Nanobody changes at the surface of esaC, trial by trial

The target is esaC from Staphylococcus aureus, and the binder is a nanobody of 126 residues. The starting design covers a mostly helical surface, formed by one helical stretch near each end of the target chain. Every structure and every outcome below is computed from models of the two proteins together; nothing has been measured.

Target, esaC: MEVRSGYLRKAEQYNRLEFNLSIALDDVESTAKDVQTAKSSANKDSVSVKGKAPNTLYIEKRNLMKQKLEMLGEDIDKNKESLQKAKGIAGEKASEYFNKAMN
Binder, starting design: QVQLVESGGGLVQAGGSLRLSCAASGRTDSIYAIGWFRQAPGKEREIVGAIFWSGGLTYYADSVRGRVTISRDYAQNTVYLQMNSLKPEDTAVYYCAAVLEDDLPTGRGSDLFTYWGQGTQVTVSS

A model of the two together, with the target as the first chain:
């Protein structure tokens, strides 16, 4: 009884999940663009405009910030990959349950 | 209550195309899914396909094998059945049907759907 009445509802739930994951993917892509912008700004700071060579501490802090931005970009890529996989599974489940409800 | 009115049926040559419309009125904000069904003379009514109202996931029966597409117009509360590569065996009365969120669907296929249109005739000539 619950299996038959539940198929249409399960299909709808997975369809809604797939949609919500697509929104999360859009947010992750927007964040990835922000990180790229921050990386570009960090590179521009490597060109001093004061007419003197930057001191060693300034260069070291800038390089550390660049390293942290690179690590964040890698974490964002991993999250994007996981969300794409989850969205794919949700879509497959939605279609599977919809077929069961209609047959 | 929801009311459904099919339109767009008619006579078409084999290999041709036809687009059916299902206009919904009444409690359209409570629609859960719309299905398209057909019944040929002397045969049982069979599902053609269905669409979830919110999100737009579609289902298509194997018998129409990629020849049909279901879509909707959110502004006009209308669902379309686009049929291509029509064959004489597609000749039938075509119905749209709805289930509302307030209805707890039981059964399978057509039994899930509570509200039905009057149907529109599609005739495919050789």
């Amino acid at each position: 009884m619950e299996v038959r009445s539940g198929y249409l509802r399960k299909a709808e739930q997975y369809n809604r999940l797939e949609f919500n994951l697509s929104i999360a993917l859009d947010d992750v892509e927007s964040t990835a663009k922000d990180v790229q912008t921050a990386k570009s700004s960090a590179n521009k700071d490597s060109v001093s405009v004061k007419g003197k060579a930057p001191n060693t501490l300034y260069i070291e802090k800038r390089n550390l910030m660049k390293q942290k931005l690179e690590m964040l970009g890698e974490d964002i890529d991993k999250n994007k990959e996981s969300l794409q996989k989850a969205k794919g599974i949700a879509g497959e489940k939605a279609s599977e349950y919809f077929n069961k409800a209609m047959n | 209550q929801v009311q459904l009115v099919e339109s767009g049926g008619g006579l078409v040559q084999a290999g041709g195309s036809l687009r059916l419309s299902c206009a919904a009125s009444g409690r359209t904000d409570s629609i859960y899914a719309i299905g398209w069904f057909r019944q040929a003379p002397g045969k049982e009514r069979e599902i053609v396909g269905a669409i979830f109202w919110s999100g737009g996931l579609t289902y298509y029966a194997d018998s129409v094998r990629g020849r049909v597409t279901i879509s909707r117009d959110y502004a006009q509360n209308t669902v379309y059945l686009q049929m291509n590569s029509l064959k004489p065996e597609d000749t039938a009365v075509y119905y749209c049907a709805a289930v509302l969120e307030d209805d707890l669907p039981t059964g399978r296929g057509s039994d899930l759907f509570t509200y039905w249109g009057q149907g529109t005739q599609v005739t495919v000539s050789s």

Two kinds of chemistry sit side by side on this surface. The target's L8, A11, A94, F98, A101 and M102 offer greasy contact, while its R4, E12, N15, N99 and N103 offer charge or polarity. In the starting model, the binder's second loop (CDR2) lies over F98 and its neighbors, Y32 in CDR1 meets L8 and E12, and CDR3 reaches R4, A101, M102 and N103.

Each trial alters the baseline, meaning the best design so far. A change is kept only if the new design ranks better. Try to guess each answer before reading it.

1. Trial 1: what follows from Y59→T, near the end of CDR2?
Prediction: the design ranks worse, and the baseline stays. Y59 lies against the target's F98, N99 and M102 and forms a hydrogen bond to N103. The model gives no reliable placement for T59. Threonine is much smaller and has no aromatic ring, so it probably cannot replace that broad contact.

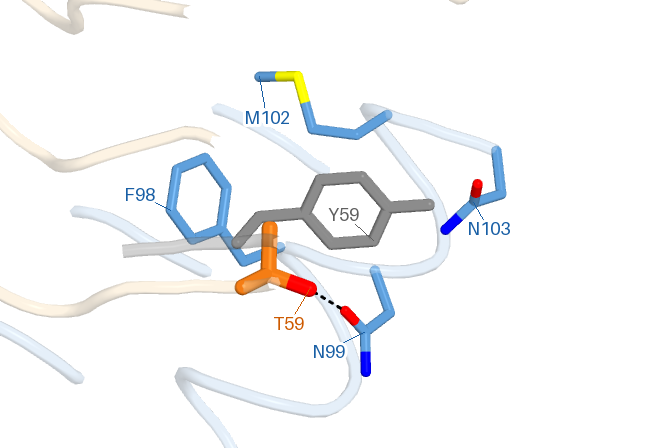
Close-up of Y59→T with the target's F98, N99, M102 and N103; the old side chain is gray, the new one orange and the target's residues blue. Throughout, dashed lines are the polar contacts of just the one model drawn; the description keeps to bonds found in a majority of the models.

2. Trial 2: what do I51→N + S54→T in CDR2 and G109→F in CDR3 do together?
Prediction: this is a poorer predicted binder, so the baseline is unchanged. I51 only grazes the target's F98, and S54 only grazes E12 and N15. G109 shares a backbone-to-backbone hydrogen bond with A101. None of the three new residues is placed reliably, so the contacts cannot say which change does the harm.

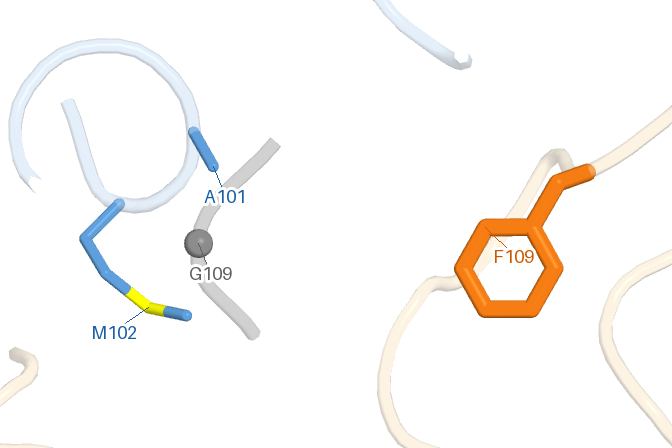
Close-up of G109→F, the variant laid onto the earlier design's pose, with the target's A101 and M102.

3. Trial 3: does T58→I, in CDR2, alter the ranking?
Prediction: hardly; the design ranks about the same and is not kept. T58 touches the target's F98 only lightly, and I58 has no lasting contact with the target at all. The likely reading is that this side chain contributes little.

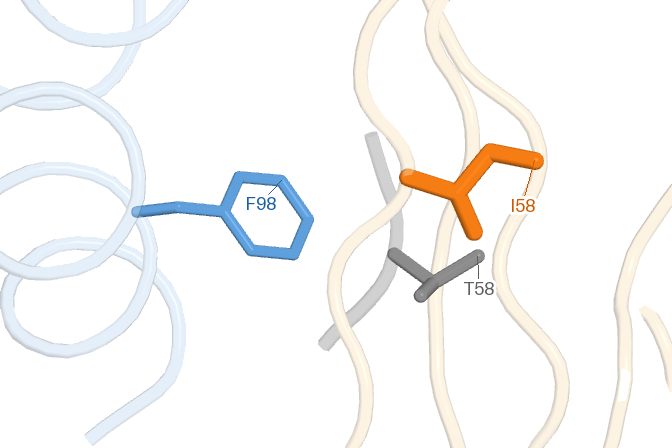
Close-up of T58→I with the target's F98.

4. Trial 4: how does the design fare with G55→R, at the tip of CDR2?
Prediction: it ranks worse, and the baseline holds. G55 makes only slight contact with the target's N15, and R55 has no dependable placement. The contacts therefore don't explain the drop, though a charged side chain may simply not suit this spot.

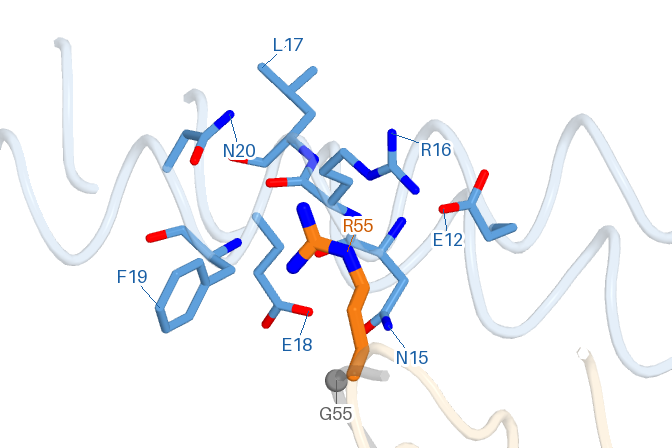
Close-up of G55→R, the variant laid onto the earlier design's pose, with the target's E12, N15, R16, L17, E18, F19 and N20.

5. Trial 5: what does F52→Y, in CDR2, change?
Prediction: the ranking is about level, so F52 remains in the baseline. F52 rests against the target's L8, A11, E12 and F98, whereas Y52 rests against N15 instead. The contacts don't explain why so different a set leaves the ranking where it was.

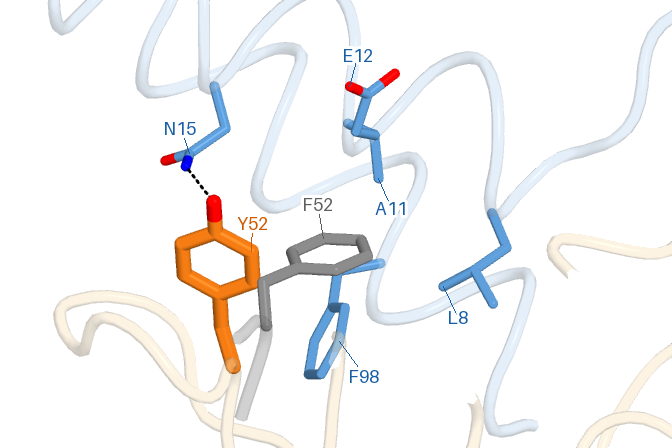
Close-up of F52→Y with the target's L8, A11, E12, N15 and F98.

6. Trial 6: what comes of A33→T, in CDR1?
Prediction: the design ranks better and becomes the new baseline. A33 has no steady contact with the target, while T33 sits against F98. The slightly larger side chain probably helps by adding to the contact on that ring.

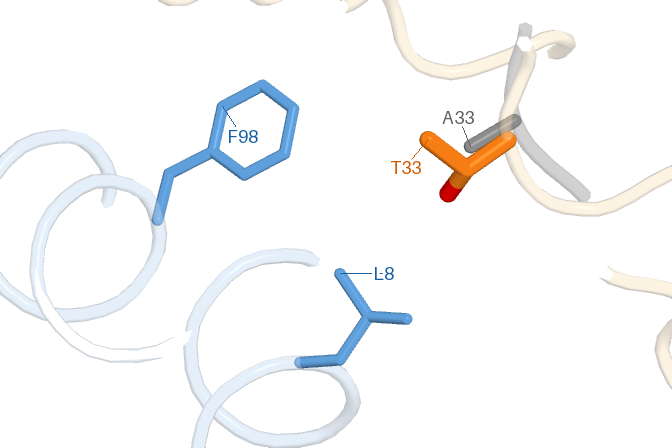
Close-up of A33→T with the target's L8 and F98.

7. Trial 7: position 52 again, now with F52→L; where does the design rank?
Prediction: this is a better predicted binder, and L52 joins the baseline. F52 touches the target's L8, A11, E12 and F98; L52 keeps only E12 and F98. In CDR3, however, L104 now meets S5, and the backbone of S110 hydrogen-bonds to R4. Leucine is smaller but still greasy, and the gains in CDR3 may matter as much as the contact at 52 itself.

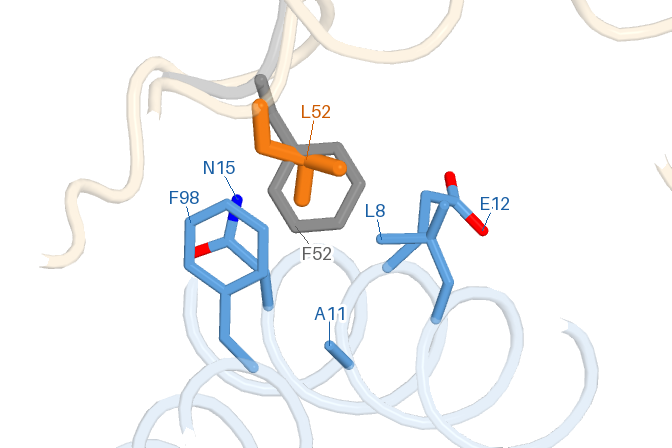
Close-up of F52→L with the target's L8, A11, E12, N15 and F98.

8. Trial 8: what does G109→D, in CDR3, bring by itself?
Prediction: about the same ranking, so the change is not carried forward. In this baseline G109 has no steady contact with the target, and D109 only brushes M1. So slight a contact fits a flat result.

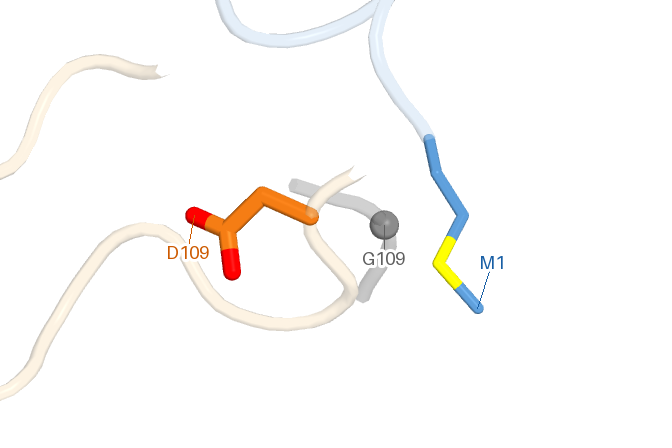
Close-up of G109→D, the old binder laid onto the new pose, with the target's M1.

9. Trial 9: what if G109→D is joined by G55→F in CDR2?
Prediction: the pair ranks better, and both changes enter the baseline. G55 only grazes the target's N15, whereas F55 lies against N15, R16 and F19. D109 now sits against R4, with a backbone hydrogen bond to it. L57 gains a backbone hydrogen bond to N15, and S110 loses its own to R4. Since G109→D alone leaves the ranking level, F55 probably matters, either by itself or in combination with D109.

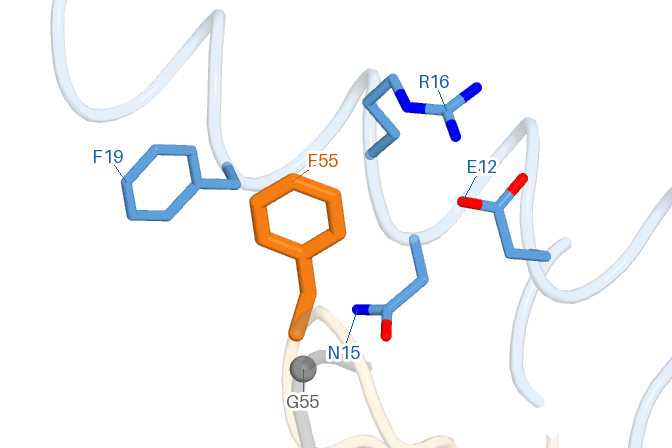
Close-up of G55→F with the target's E12, N15, R16 and F19.

10. Trial 10: how do L57→Y + T58→V, neighbors in CDR2, perform?
Prediction: the design ranks far worse, and the baseline stays. L57 rests on the target's N15, A94 and F98 and has a backbone hydrogen bond to N15. Y57 loses that bond and only skims N15, E18, G91, A94 and F98. V58 touches F98 as lightly as T58 does, and L104 loses its contact with R9. Suspicion falls on Y57, but the two changes are not separated.

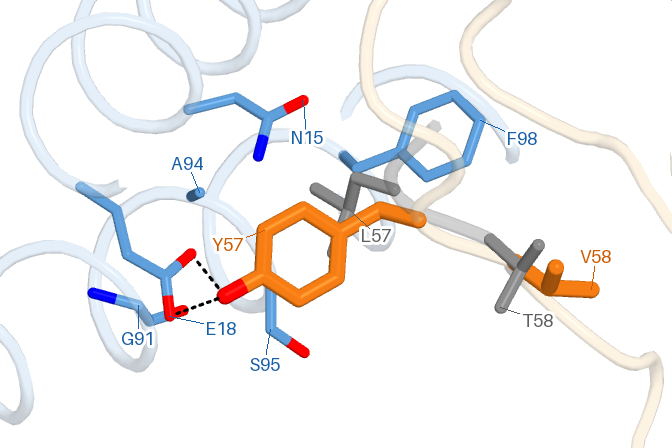
Close-up of L57→Y + T58→V with the target's N15, E18, G91, A94, S95 and F98.

11. Trial 11: what is the joint effect of F55→S + G56→S in CDR2 and T106→R in CDR3?
Prediction: a poorer predicted binder, so the baseline is kept. F55 covers the target's N15, R16 and F19; S55 has only a hydrogen bond to N15. The light touches of G56 on N15 and of T106 on V3 and S5 disappear. L57 gains S95 but loses its contact and backbone bond with N15, and L52 loses A11. Losing the large greasy side chain at 55 is a plausible cause, though not an isolated one.

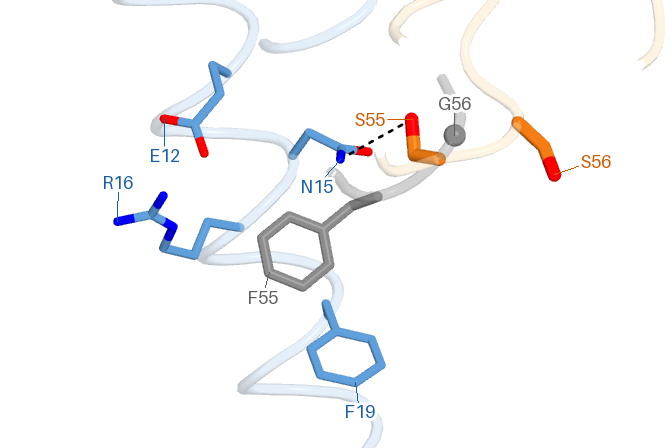
Close-up of F55→S + G56→S with the target's E12, N15, R16 and F19.

12. Trial 12: and F55→D in CDR2 with G107→A in CDR3?
Prediction: this design ranks worse and is set aside. D55 still touches the target's N15, but it gives up R16 and F19 and lies near E12, which has the same negative charge. A107 grazes E2 where G107 grazes V3. Y32 gains a hydrogen bond to E12, while A50 loses F98, L52 loses N15 and L57 loses its backbone bond to N15. Repulsion between D55 and E12 may contribute, but the result belongs to the pair.

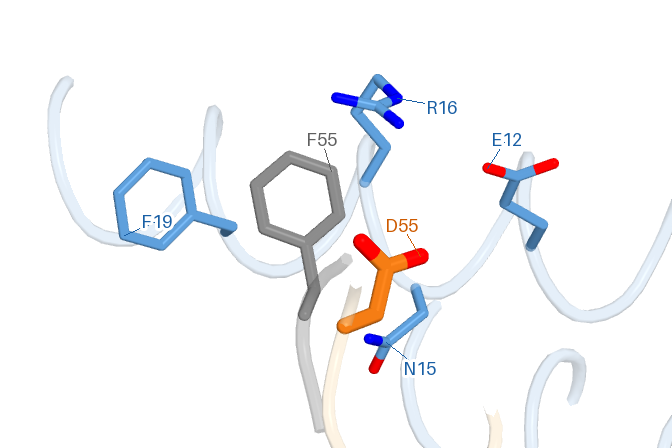
Close-up of F55→D with the target's E12, N15, R16 and F19.

13. Trial 13: what does F55→L do alone?
Prediction: the ranking is about the same, and F55 stays in the baseline. L55 keeps all three of F55's contacts, the target's N15, R16 and F19, although L52 loses its contact with N15. A greasy side chain seems to serve here with or without an aromatic ring.

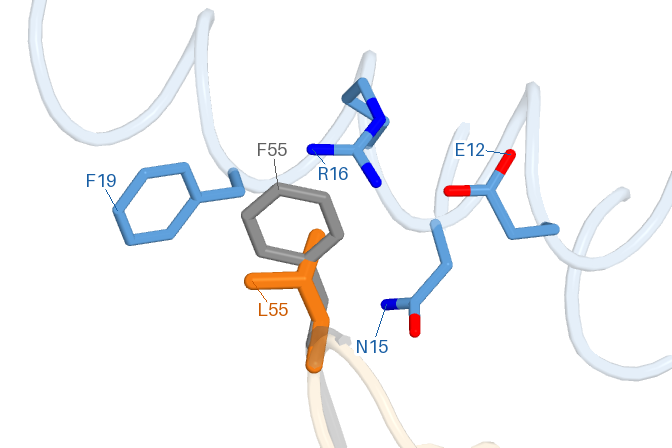
Close-up of F55→L with the target's E12, N15, R16 and F19.

14. Trial 14: can position 52 in CDR2 take L52→W?
Prediction: the design ranks far worse, so L52 remains. L52 lies against the target's A11, N15 and F98, and W52 cannot be placed with any confidence. Tryptophan is the largest side chain tried at 52 and may be too bulky for it.

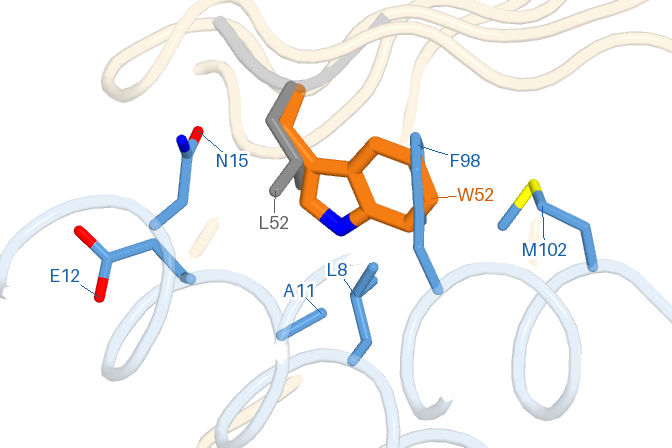
Close-up of L52→W, the variant laid onto the earlier design's pose, with the target's L8, A11, E12, N15, F98 and M102.

15. Trial 15: what does L57→R, in CDR2, do?
Prediction: it makes a poorer predicted binder, and the baseline stands. R57 gains a salt bridge with the target's E18 and hydrogen bonds to N15, S95 and the backbone of G91, and it still touches N15 and A94. Yet the backbone bond from 57 to N15 is gone, as is the contact with F98, which A50 loses too. The new polar contacts apparently don't make up for the lost greasy ones.

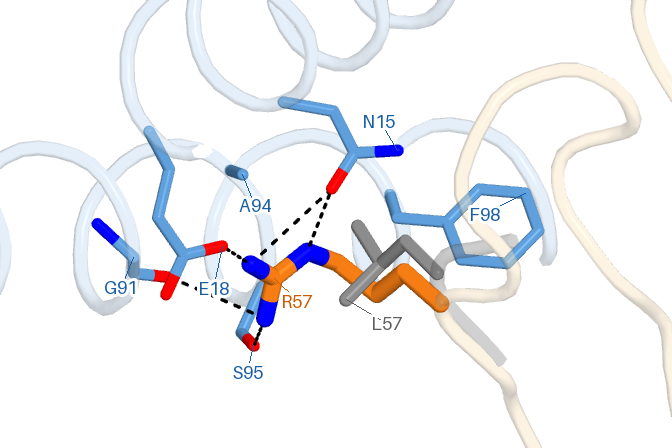
Close-up of L57→R with the target's N15, E18, G91, A94, S95 and F98.

16. Trial 16: what happens with I34→M in CDR1, S54→K in CDR2 and G107→A in CDR3?
Prediction: the trio ranks better, and all three changes are kept. Neither I34 nor M34 has steady contact with the target. K54 lies near R16, a like charge, where S54 grazes E12. A107 lightly touches E2 and S5 instead of V3. D109 gains a backbone hydrogen bond to E2, though their negative charges are close together. These contacts don't clearly explain the gain, and no single change can be credited.

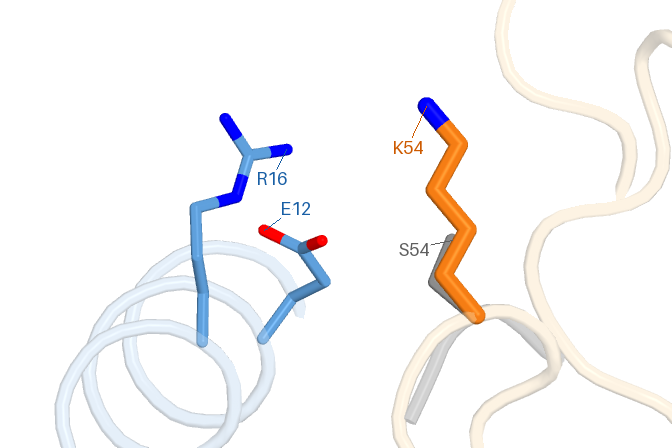
Close-up of S54→K with the target's E12 and R16.

The design left standing carries A33→T, I34→M, F52→L, S54→K, G55→F, G107→A and G109→D. It ranks far better than the starting design, and its modeled interface is held with moderate confidence.

Final design: QVQLVESGGGLVQAGGSLRLSCAASGRTDSIYTMGWFRQAPGKEREIVGAILWKFGLTYYADSVRGRVTISRDYAQNTVYLQMNSLKPEDTAVYYCAAVLEDDLPTARDSDLFTYWGQGTQVTVSS

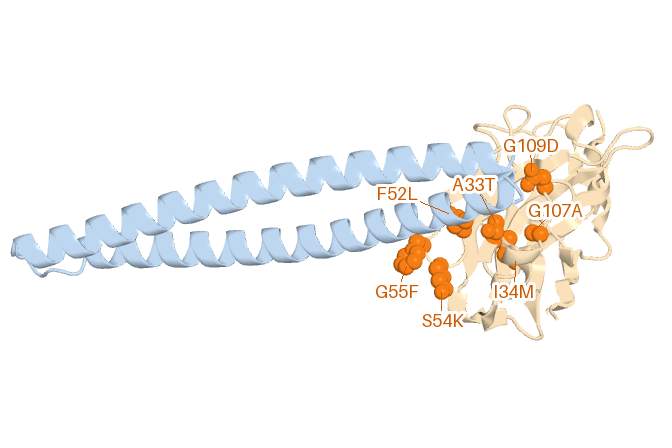
The whole final complex, with the target pale blue, the binder pale orange and the side chains that differ from the start shown as orange spheres.

What does this target want from a binder? The predictions favor a greasy CDR2 laid over the target's F98, with support from CDR1 and CDR3. Position 59 appears to need a broad aromatic side chain: tyrosine reaches F98, N99, M102 and N103, and threonine ranks worse. Position 57 favors leucine; arginine ranks worse, and tyrosine does far worse alongside a second change. Position 52 favors a mid-sized greasy side chain, with leucine ahead of phenylalanine and tryptophan best avoided.

At 55, phenylalanine and leucine rank alike over N15, R16 and F19. Arginine is a poor choice there in the early baseline, and serine and aspartate appear only in poorer combinations. Threonine at 33 adds useful contact with F98, while position 58 seems to matter little. Aspartate at 109 reaches E2, V3 and R4 in the final model, but its value shows only in company. The benefit of M34, K54 and A107 is likewise known only for the three together.

The broad advice, as far as these predictions go, is to keep greasy contact over F98 and F19, and to be wary of trading it for charge, even when new polar bonds appear in return.